# Designing a nanobody against the Fe-S cluster assembly protein HesB

The target is the Fe-S cluster assembly protein HesB from Microbispora, or possibly one domain of it: MLTLTDRAVQAIRDLMVGEYLPKRAGLRISALPGEAAGLEFSLVSAPSPGDEVLDRSDVRVFLEPEAAGLLRDRTLDVHTGPGGRPTFQFTPES

The starting nanobody, numbered sequentially along its chain: QVQLVESGGSLVQPGGSLRLSCAASGRTFSRYDMGWFRQAPGKEREFVAAIDALLNVPNYADSAKGRFTLSRDNTKNTVYLQMNSLKPDDTAVYYCAARRVKVGASPGRPPDYWGQGTQVTVSS

All structures and outcomes here are computed predictions, and none has been confirmed by experiment.

## The CDR2 and CDR3 loops near target E40 and F41

Q: Binder D52, in CDR2, rests against target F41. What does D52→E do?

A: The design ranks far lower than the starting nanobody, which remains the running best. It has no reliable pose, so its contacts cannot be read. Glutamate keeps the charge and adds a methylene, which suggests that side-chain length matters here.

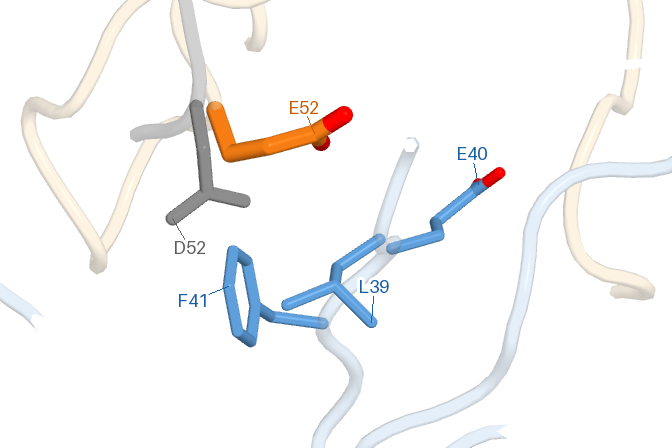
D52→E laid onto the earlier design's pose near target L39, E40 and F41, with the old side chain gray, the new one orange and target residues blue. Here and below, any dashes link polar atoms that lie close in one sampled model; a bond that most other predictions lack is treated as absent in the text.

Q: What about D52→N, which keeps the size of the residue touching target F41 but removes its charge?

A: It is predicted to impair binding, and again the binder's placement is uncertain. Size alone seems insufficient. The carboxylate may help shape the loop, although the contacts do not show this.

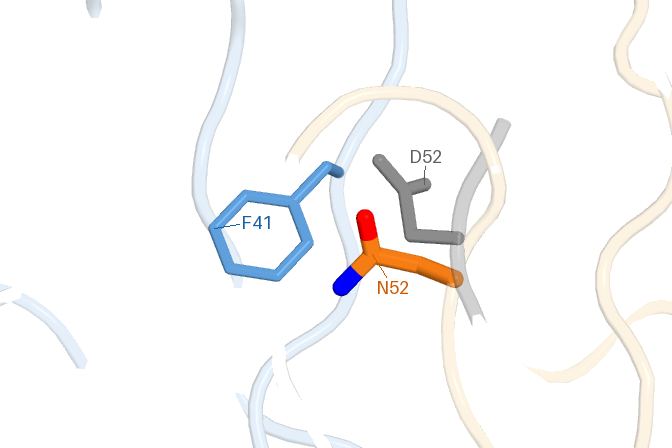
D52→N beside target F41.

Q: Binder A105, in CDR3, has no consistent contact with the target. How does A105→D fare?

A: The rank is essentially unchanged, and the mutation is not kept. The binder adopts a different pose, with a hydrogen bond between the backbones of D105 and target F90. That bond does not use the new carboxylate, and the rearrangement brings no apparent advantage.

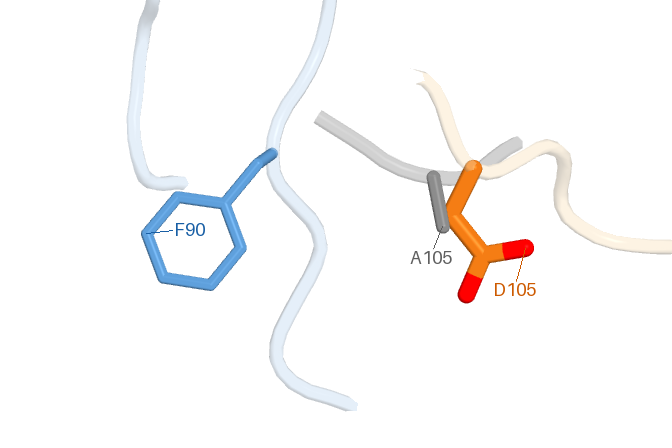
A105→D near target F90, with the old binder laid onto the new pose.

Q: Binder R99, in CDR3, forms a salt bridge with target E40. What follows from R99→N?

A: The mutation is expected to reduce affinity, and no dependable pose emerges. Asparagine is short and neutral, so it cannot replace the salt bridge, which probably helps locate CDR3 on the target.

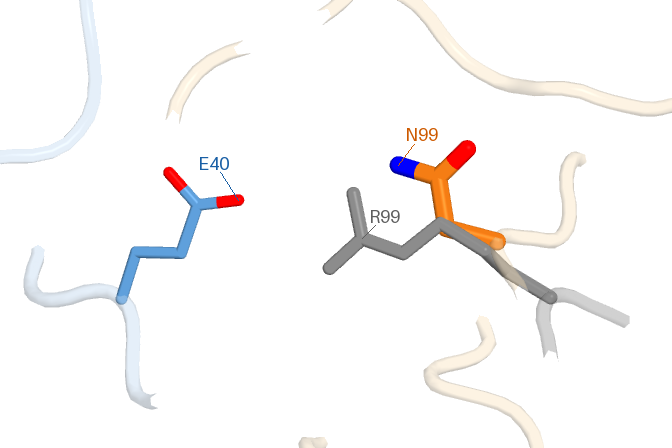
R99→N beside target E40.

Q: Binder V57, in CDR2, lies against target F41 and F88. What happens with V57→Y?

A: The modelled interaction gets much stronger, and this design becomes the running best. Y57 keeps target F41 and reaches L39 and F90 in place of F88. Hydrogen bonds also appear from the backbone of binder A53 to target R85, and from binder K65 to the backbone of target A36. A broad aromatic ring probably covers this hydrophobic patch more fully than valine can.

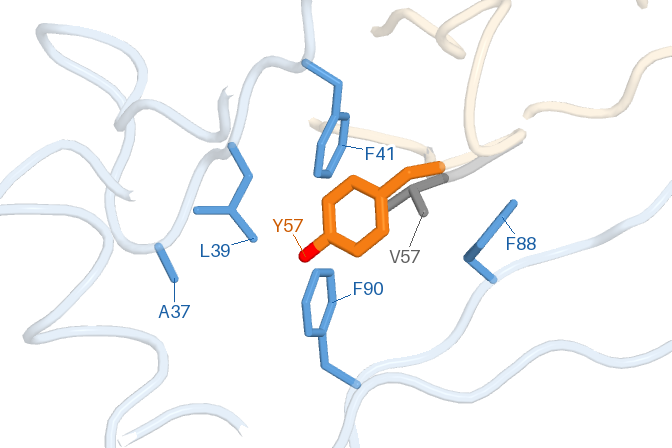
V57→Y among target A37, L39, F41, F88 and F90.

Q: Binder L54, also in CDR2, now touches target L15, F41, S42 and L43. How does its isomer do, in L54→I?

A: It ranks far below the running best. I54 retains only target F41 and S42, and binder V103 loses its contact with target L43. Isoleucine branches next to the backbone while leucine branches farther out, so the site appears to need leucine's shape as well as its hydrophobicity.

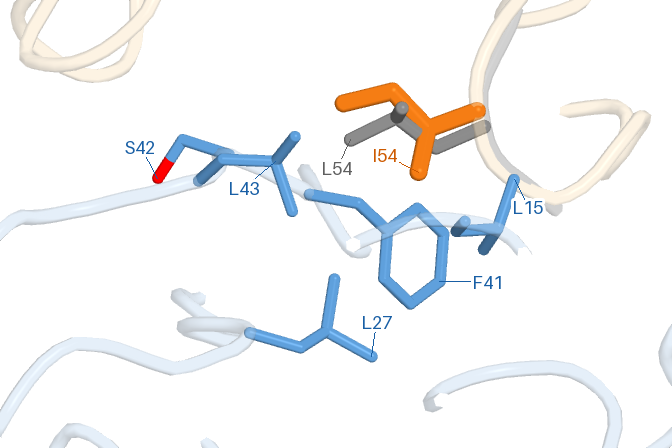
L54→I among target L15, L27, F41, S42 and L43.

## CDR3 and the target's strand edge

Q: Binder D112, near the end of CDR3, makes no lasting contact with the target. What comes of D112→Y?

A: It is predicted to improve binding and joins Y57 in the running best. Y112 also stays off the target, but other contacts shift. Binder K102 now lies against target S42 and forms a backbone hydrogen bond with L43, while binder R109 gains a salt bridge to target E40. The hydrogen bonds from binder K65 and G108 disappear. The effect seems indirect, perhaps through the way CDR3 folds.

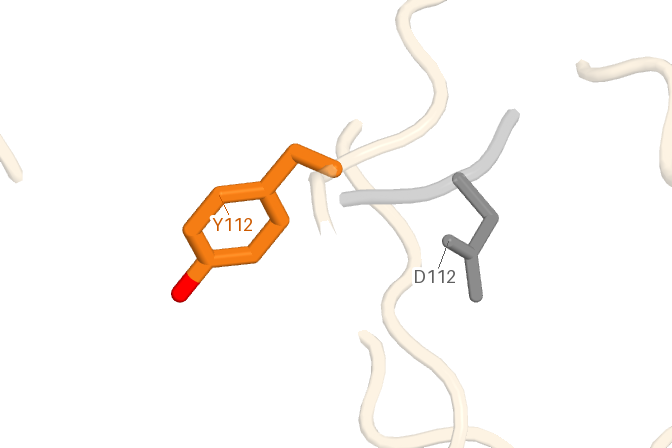
D112→Y, with no target residue close enough to be drawn.

Q: In this background, binder A105 just grazes target S45. What does A105→D do here?

A: The design ranks higher and takes over as the running best. D105 sits against target S45 and hydrogen-bonds to both its side chain and its backbone, and binder R109 adds a hydrogen bond to the backbone of target F41. The same mutation was neutral earlier, so its value probably depends on the loop already lying within reach of the serine.

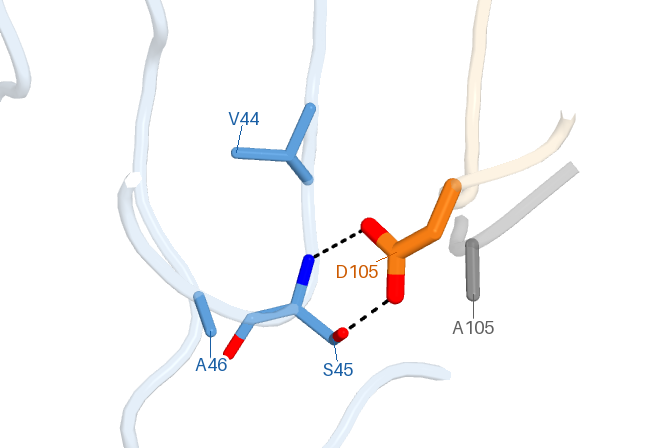
A105→D beside target V44, S45 and A46.

## CDR2 around target F41 and R85

Q: Binder L54 still contacts target L15, F41, S42 and L43. What is the effect of L54→V?

A: A large drop in affinity is predicted. V54 keeps target F41 and L43 but misses L15 and S42, and binder R109 loses its hydrogen bond to target F41. Like isoleucine, valine branches early and seems unable to reach the helix residue L15.

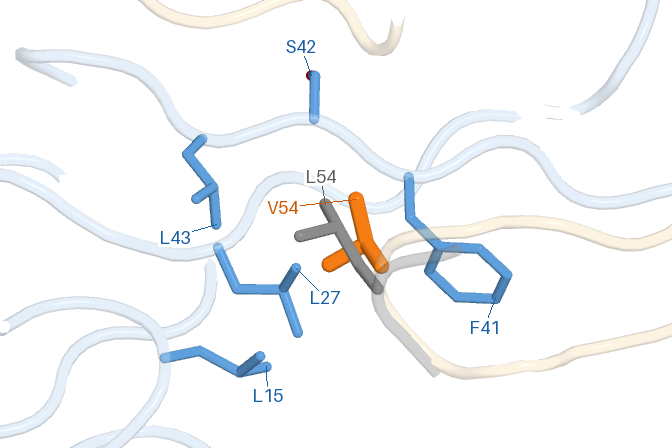
L54→V among target L15, L27, F41, S42 and L43.

Q: Binder D52 touches only target F41. What happens if D52→F puts an aromatic ring there?

A: The modelled interaction gets much weaker. F52 spreads over target L32, L39, E40 and F41, yet binder L54 loses target L15. The ring may displace a well-seated neighbour, so a wider footprint need not mean a better fit. Together with glutamate and asparagine, this points to a need for aspartate's combination of small size and charge.

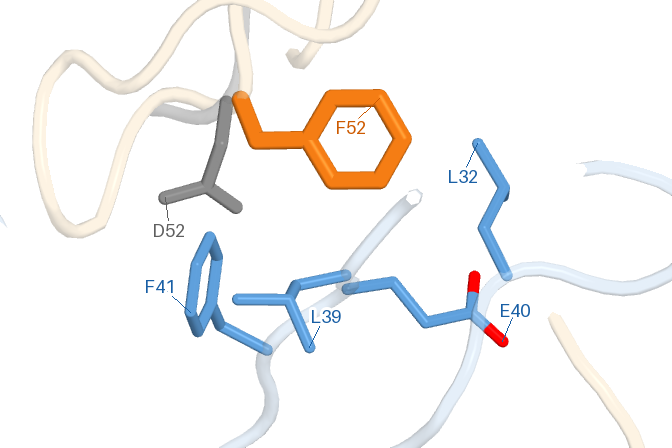
D52→F among target L32, L39, E40 and F41.

Q: Binder Y57 covers target L39, F41 and F90. With CDR3 now altered, what does the reversal Y57→V do?

A: The design ranks far lower. Valine returns to target F41 and F88, leaving L39 and F90. Hydrogen bonds from binder N74 to target R85 and from binder R109 to target F41 also go. The CDR3 mutations apparently cannot substitute for the ring's coverage.

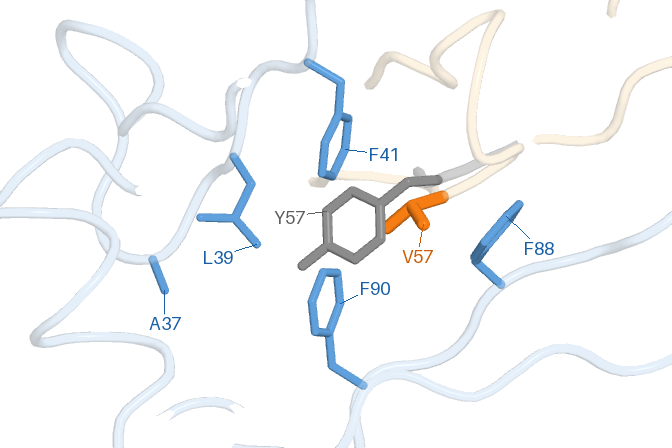
Y57→V among target A37, L39, F41, F88 and F90.

Q: Binder A53 hydrogen-bonds to target R85 through its backbone. How does A53→K fare?

A: It is predicted to be very harmful. K53 places a positive charge near target R85, and the backbone bond is gone. Binder N74 also lets go of R85, binder F47 leaves target L32, and binder R109 loses its bond to target F41. Charge repulsion, perhaps with added bulk, is the likely cause.

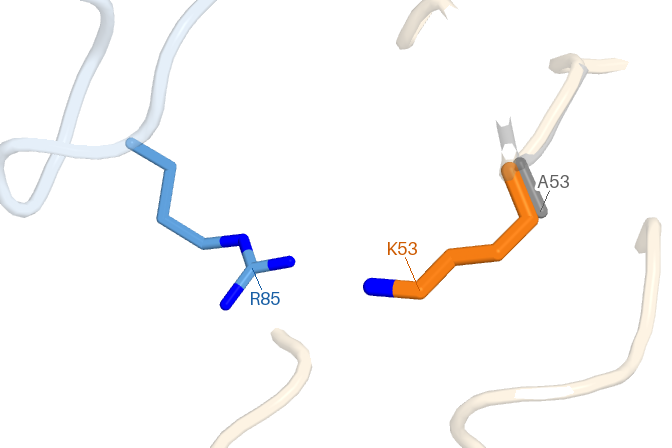
A53→K beside target R85.

Q: What if L54→A trims the binder side chain that spans target L15, F41, S42 and L43 to a methyl group?

A: Expected affinity falls sharply. A54 only brushes target L15, L27, F41 and F88. Binder L55 loses its backbone bond to target F88, and binder F47 leaves target L32 and E35. A new hydrogen bond from binder Y57 to the backbone of target A37 and a salt bridge from binder R100 to target E19 do not compensate. An underfilled site probably lets the binder shift.

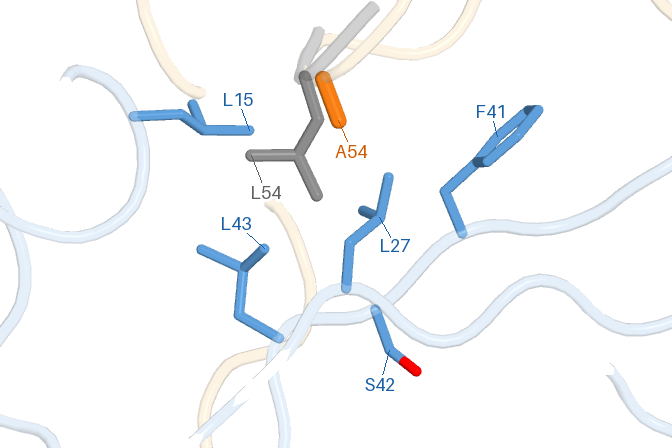
L54→A among target L15, L27, F41, S42 and L43.

## The two loops along the target's strands

Q: Binder K102, in CDR3, lies against target S42 and shares a backbone hydrogen bond with L43. What does the charge reversal K102→E do?

A: It ranks below the running best. E102 has only slight contact with target S42 and L43. Binder D105 and R109 lose their bonds to the backbones of target S45 and F41, and binder L54 loses target L15. Lysine had no salt bridge here, so its long side chain may matter as much as its charge in seating the loop.

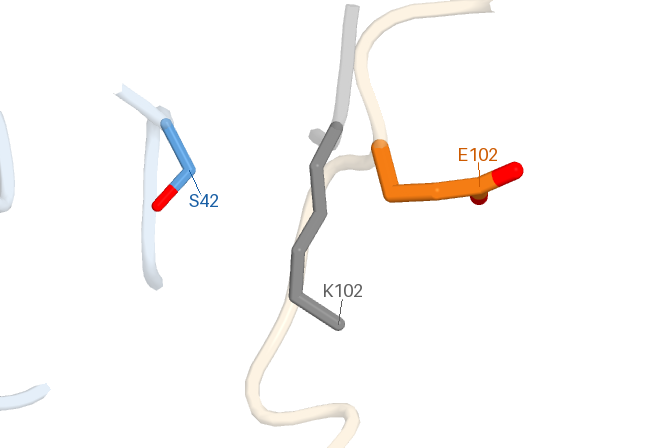
K102→E beside target S42.

Q: Binder V103 nestles against target E19, L21 and L43. What is the result of V103→A?

A: The modelled interaction weakens greatly. A103 scarcely reaches target E19 and L43 and no longer meets L21, while binder R109 loses its bond to target F41. Valine's methyl groups probably anchor this part of CDR3 against the target's leucines.

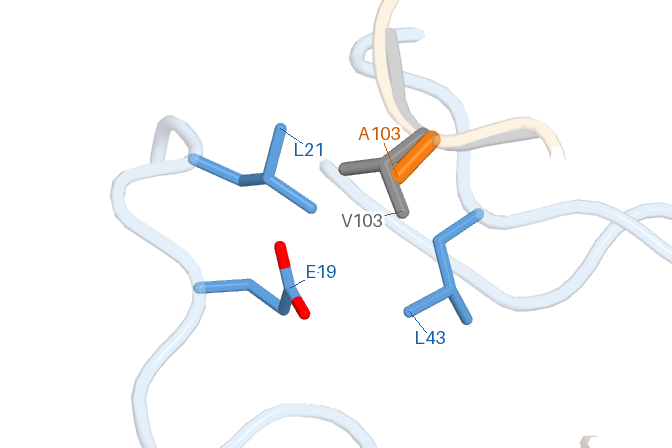
V103→A near target E19, L21 and L43.

Q: Binder L55, in CDR2, contacts target L27, F41, F88 and F90, and its backbone hydrogen-bonds to that of F88. How does L55→F do?

A: It is predicted to impair binding severely. F55 keeps those hydrophobic partners and adds target L76, but the backbone bond is lost. Binder N56 loses its contact with target R85 and its hydrogen bond to T87, and binder N74 loses its bond to R85. The larger ring seems to fit only by pushing CDR2 away from the strand.

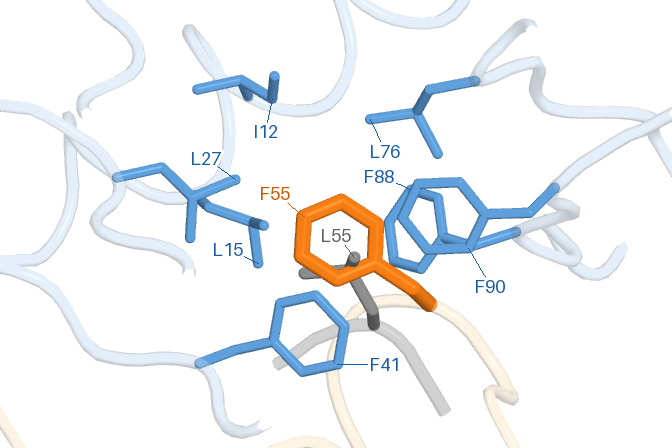
L55→F among target I12, L15, L27, F41, L76, F88 and F90.

Q: What happens when Y57→R replaces the binder's ring on target L39, F41 and F90 with a long, charged side chain?

A: The design falls far down the ranking. R57 finds no stable partner on the target. Binder L54 shifts from target S42 and L43 toward F88, where it forms a backbone bond, binder S30 meets target R85, and binder F47 leaves target L32. Length alone seems to be no replacement for an aromatic face on this nonpolar patch.

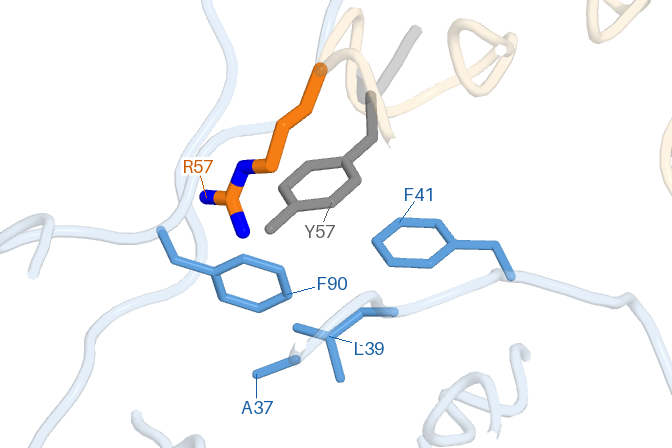
Y57→R near target A37, L39, F41 and F90.

Q: Binder G104, in CDR3, forms a hydrogen bond with target L43, backbone to backbone. What does G104→T do?

A: It is expected to reduce affinity greatly. The backbone bond survives, but binder F47, N74 and R109 lose contacts with target L32, R85 and E40, respectively. The local contacts do not explain the result. Glycine may allow a loop shape or a close approach that branched threonine cannot match.

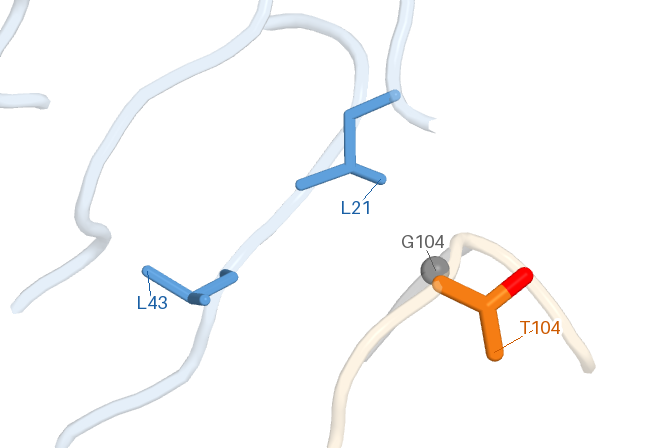
G104→T near target L21 and L43.

## The whole interface

The best design overall carries V57→Y/A105→D/D112→Y. It ranks far higher than the starting nanobody, and its interface is predicted with confidence.

Its sequence: QVQLVESGGSLVQPGGSLRLSCAASGRTFSRYDMGWFRQAPGKEREFVAAIDALLNYPNYADSAKGRFTLSRDNTKNTVYLQMNSLKPDDTAVYYCAARRVKVGDSPGRPPYYWGQGTQVTVSS

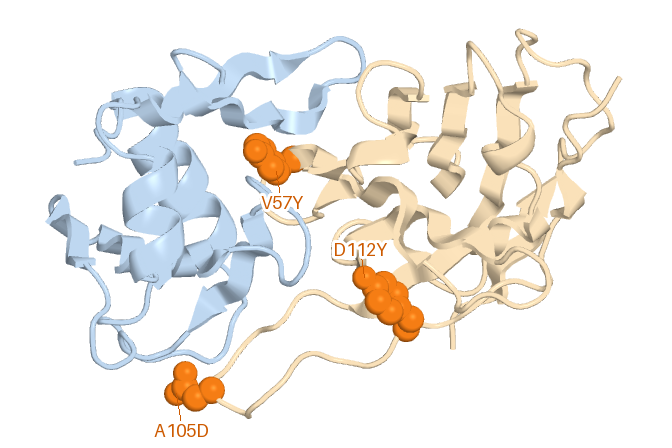
The final complex, with the target pale blue, the binder pale orange and the side chains that differ from the start shown as orange spheres.

The predictions favor a binder whose CDR2 closely fits the hydrophobic surface around target F41. That means leucine at binder 54 to reach target L15 and L43, leucine at 55 to sit among target L27, F88 and F90 while keeping its backbone bond, and tyrosine at 57 to cover target L39 and F90. Beside them, aspartate is preferred at 52, and alanine suits 53 next to target R85.

In CDR3, they favor arginine at 99 opposite target E40, lysine at 102 and glycine at 104 along the backbone of target L43, and valine at 103 against target L21 and L43. Aspartate at 105 is predicted to help once it can reach target S45, and tyrosine at 112 appears to help indirectly.

The changes to avoid, by these predictions, are smaller or early-branching residues at binder 54, shrinking 57 or 103, extra bulk at 52, 55 or 104, and loss of the positive side chains at 99 and 102. Added positive charge beside target R85 or on the patch under binder 57 is also disfavored. Extra contacts at one position appear to be a poor trade when they unseat the neighbouring residues.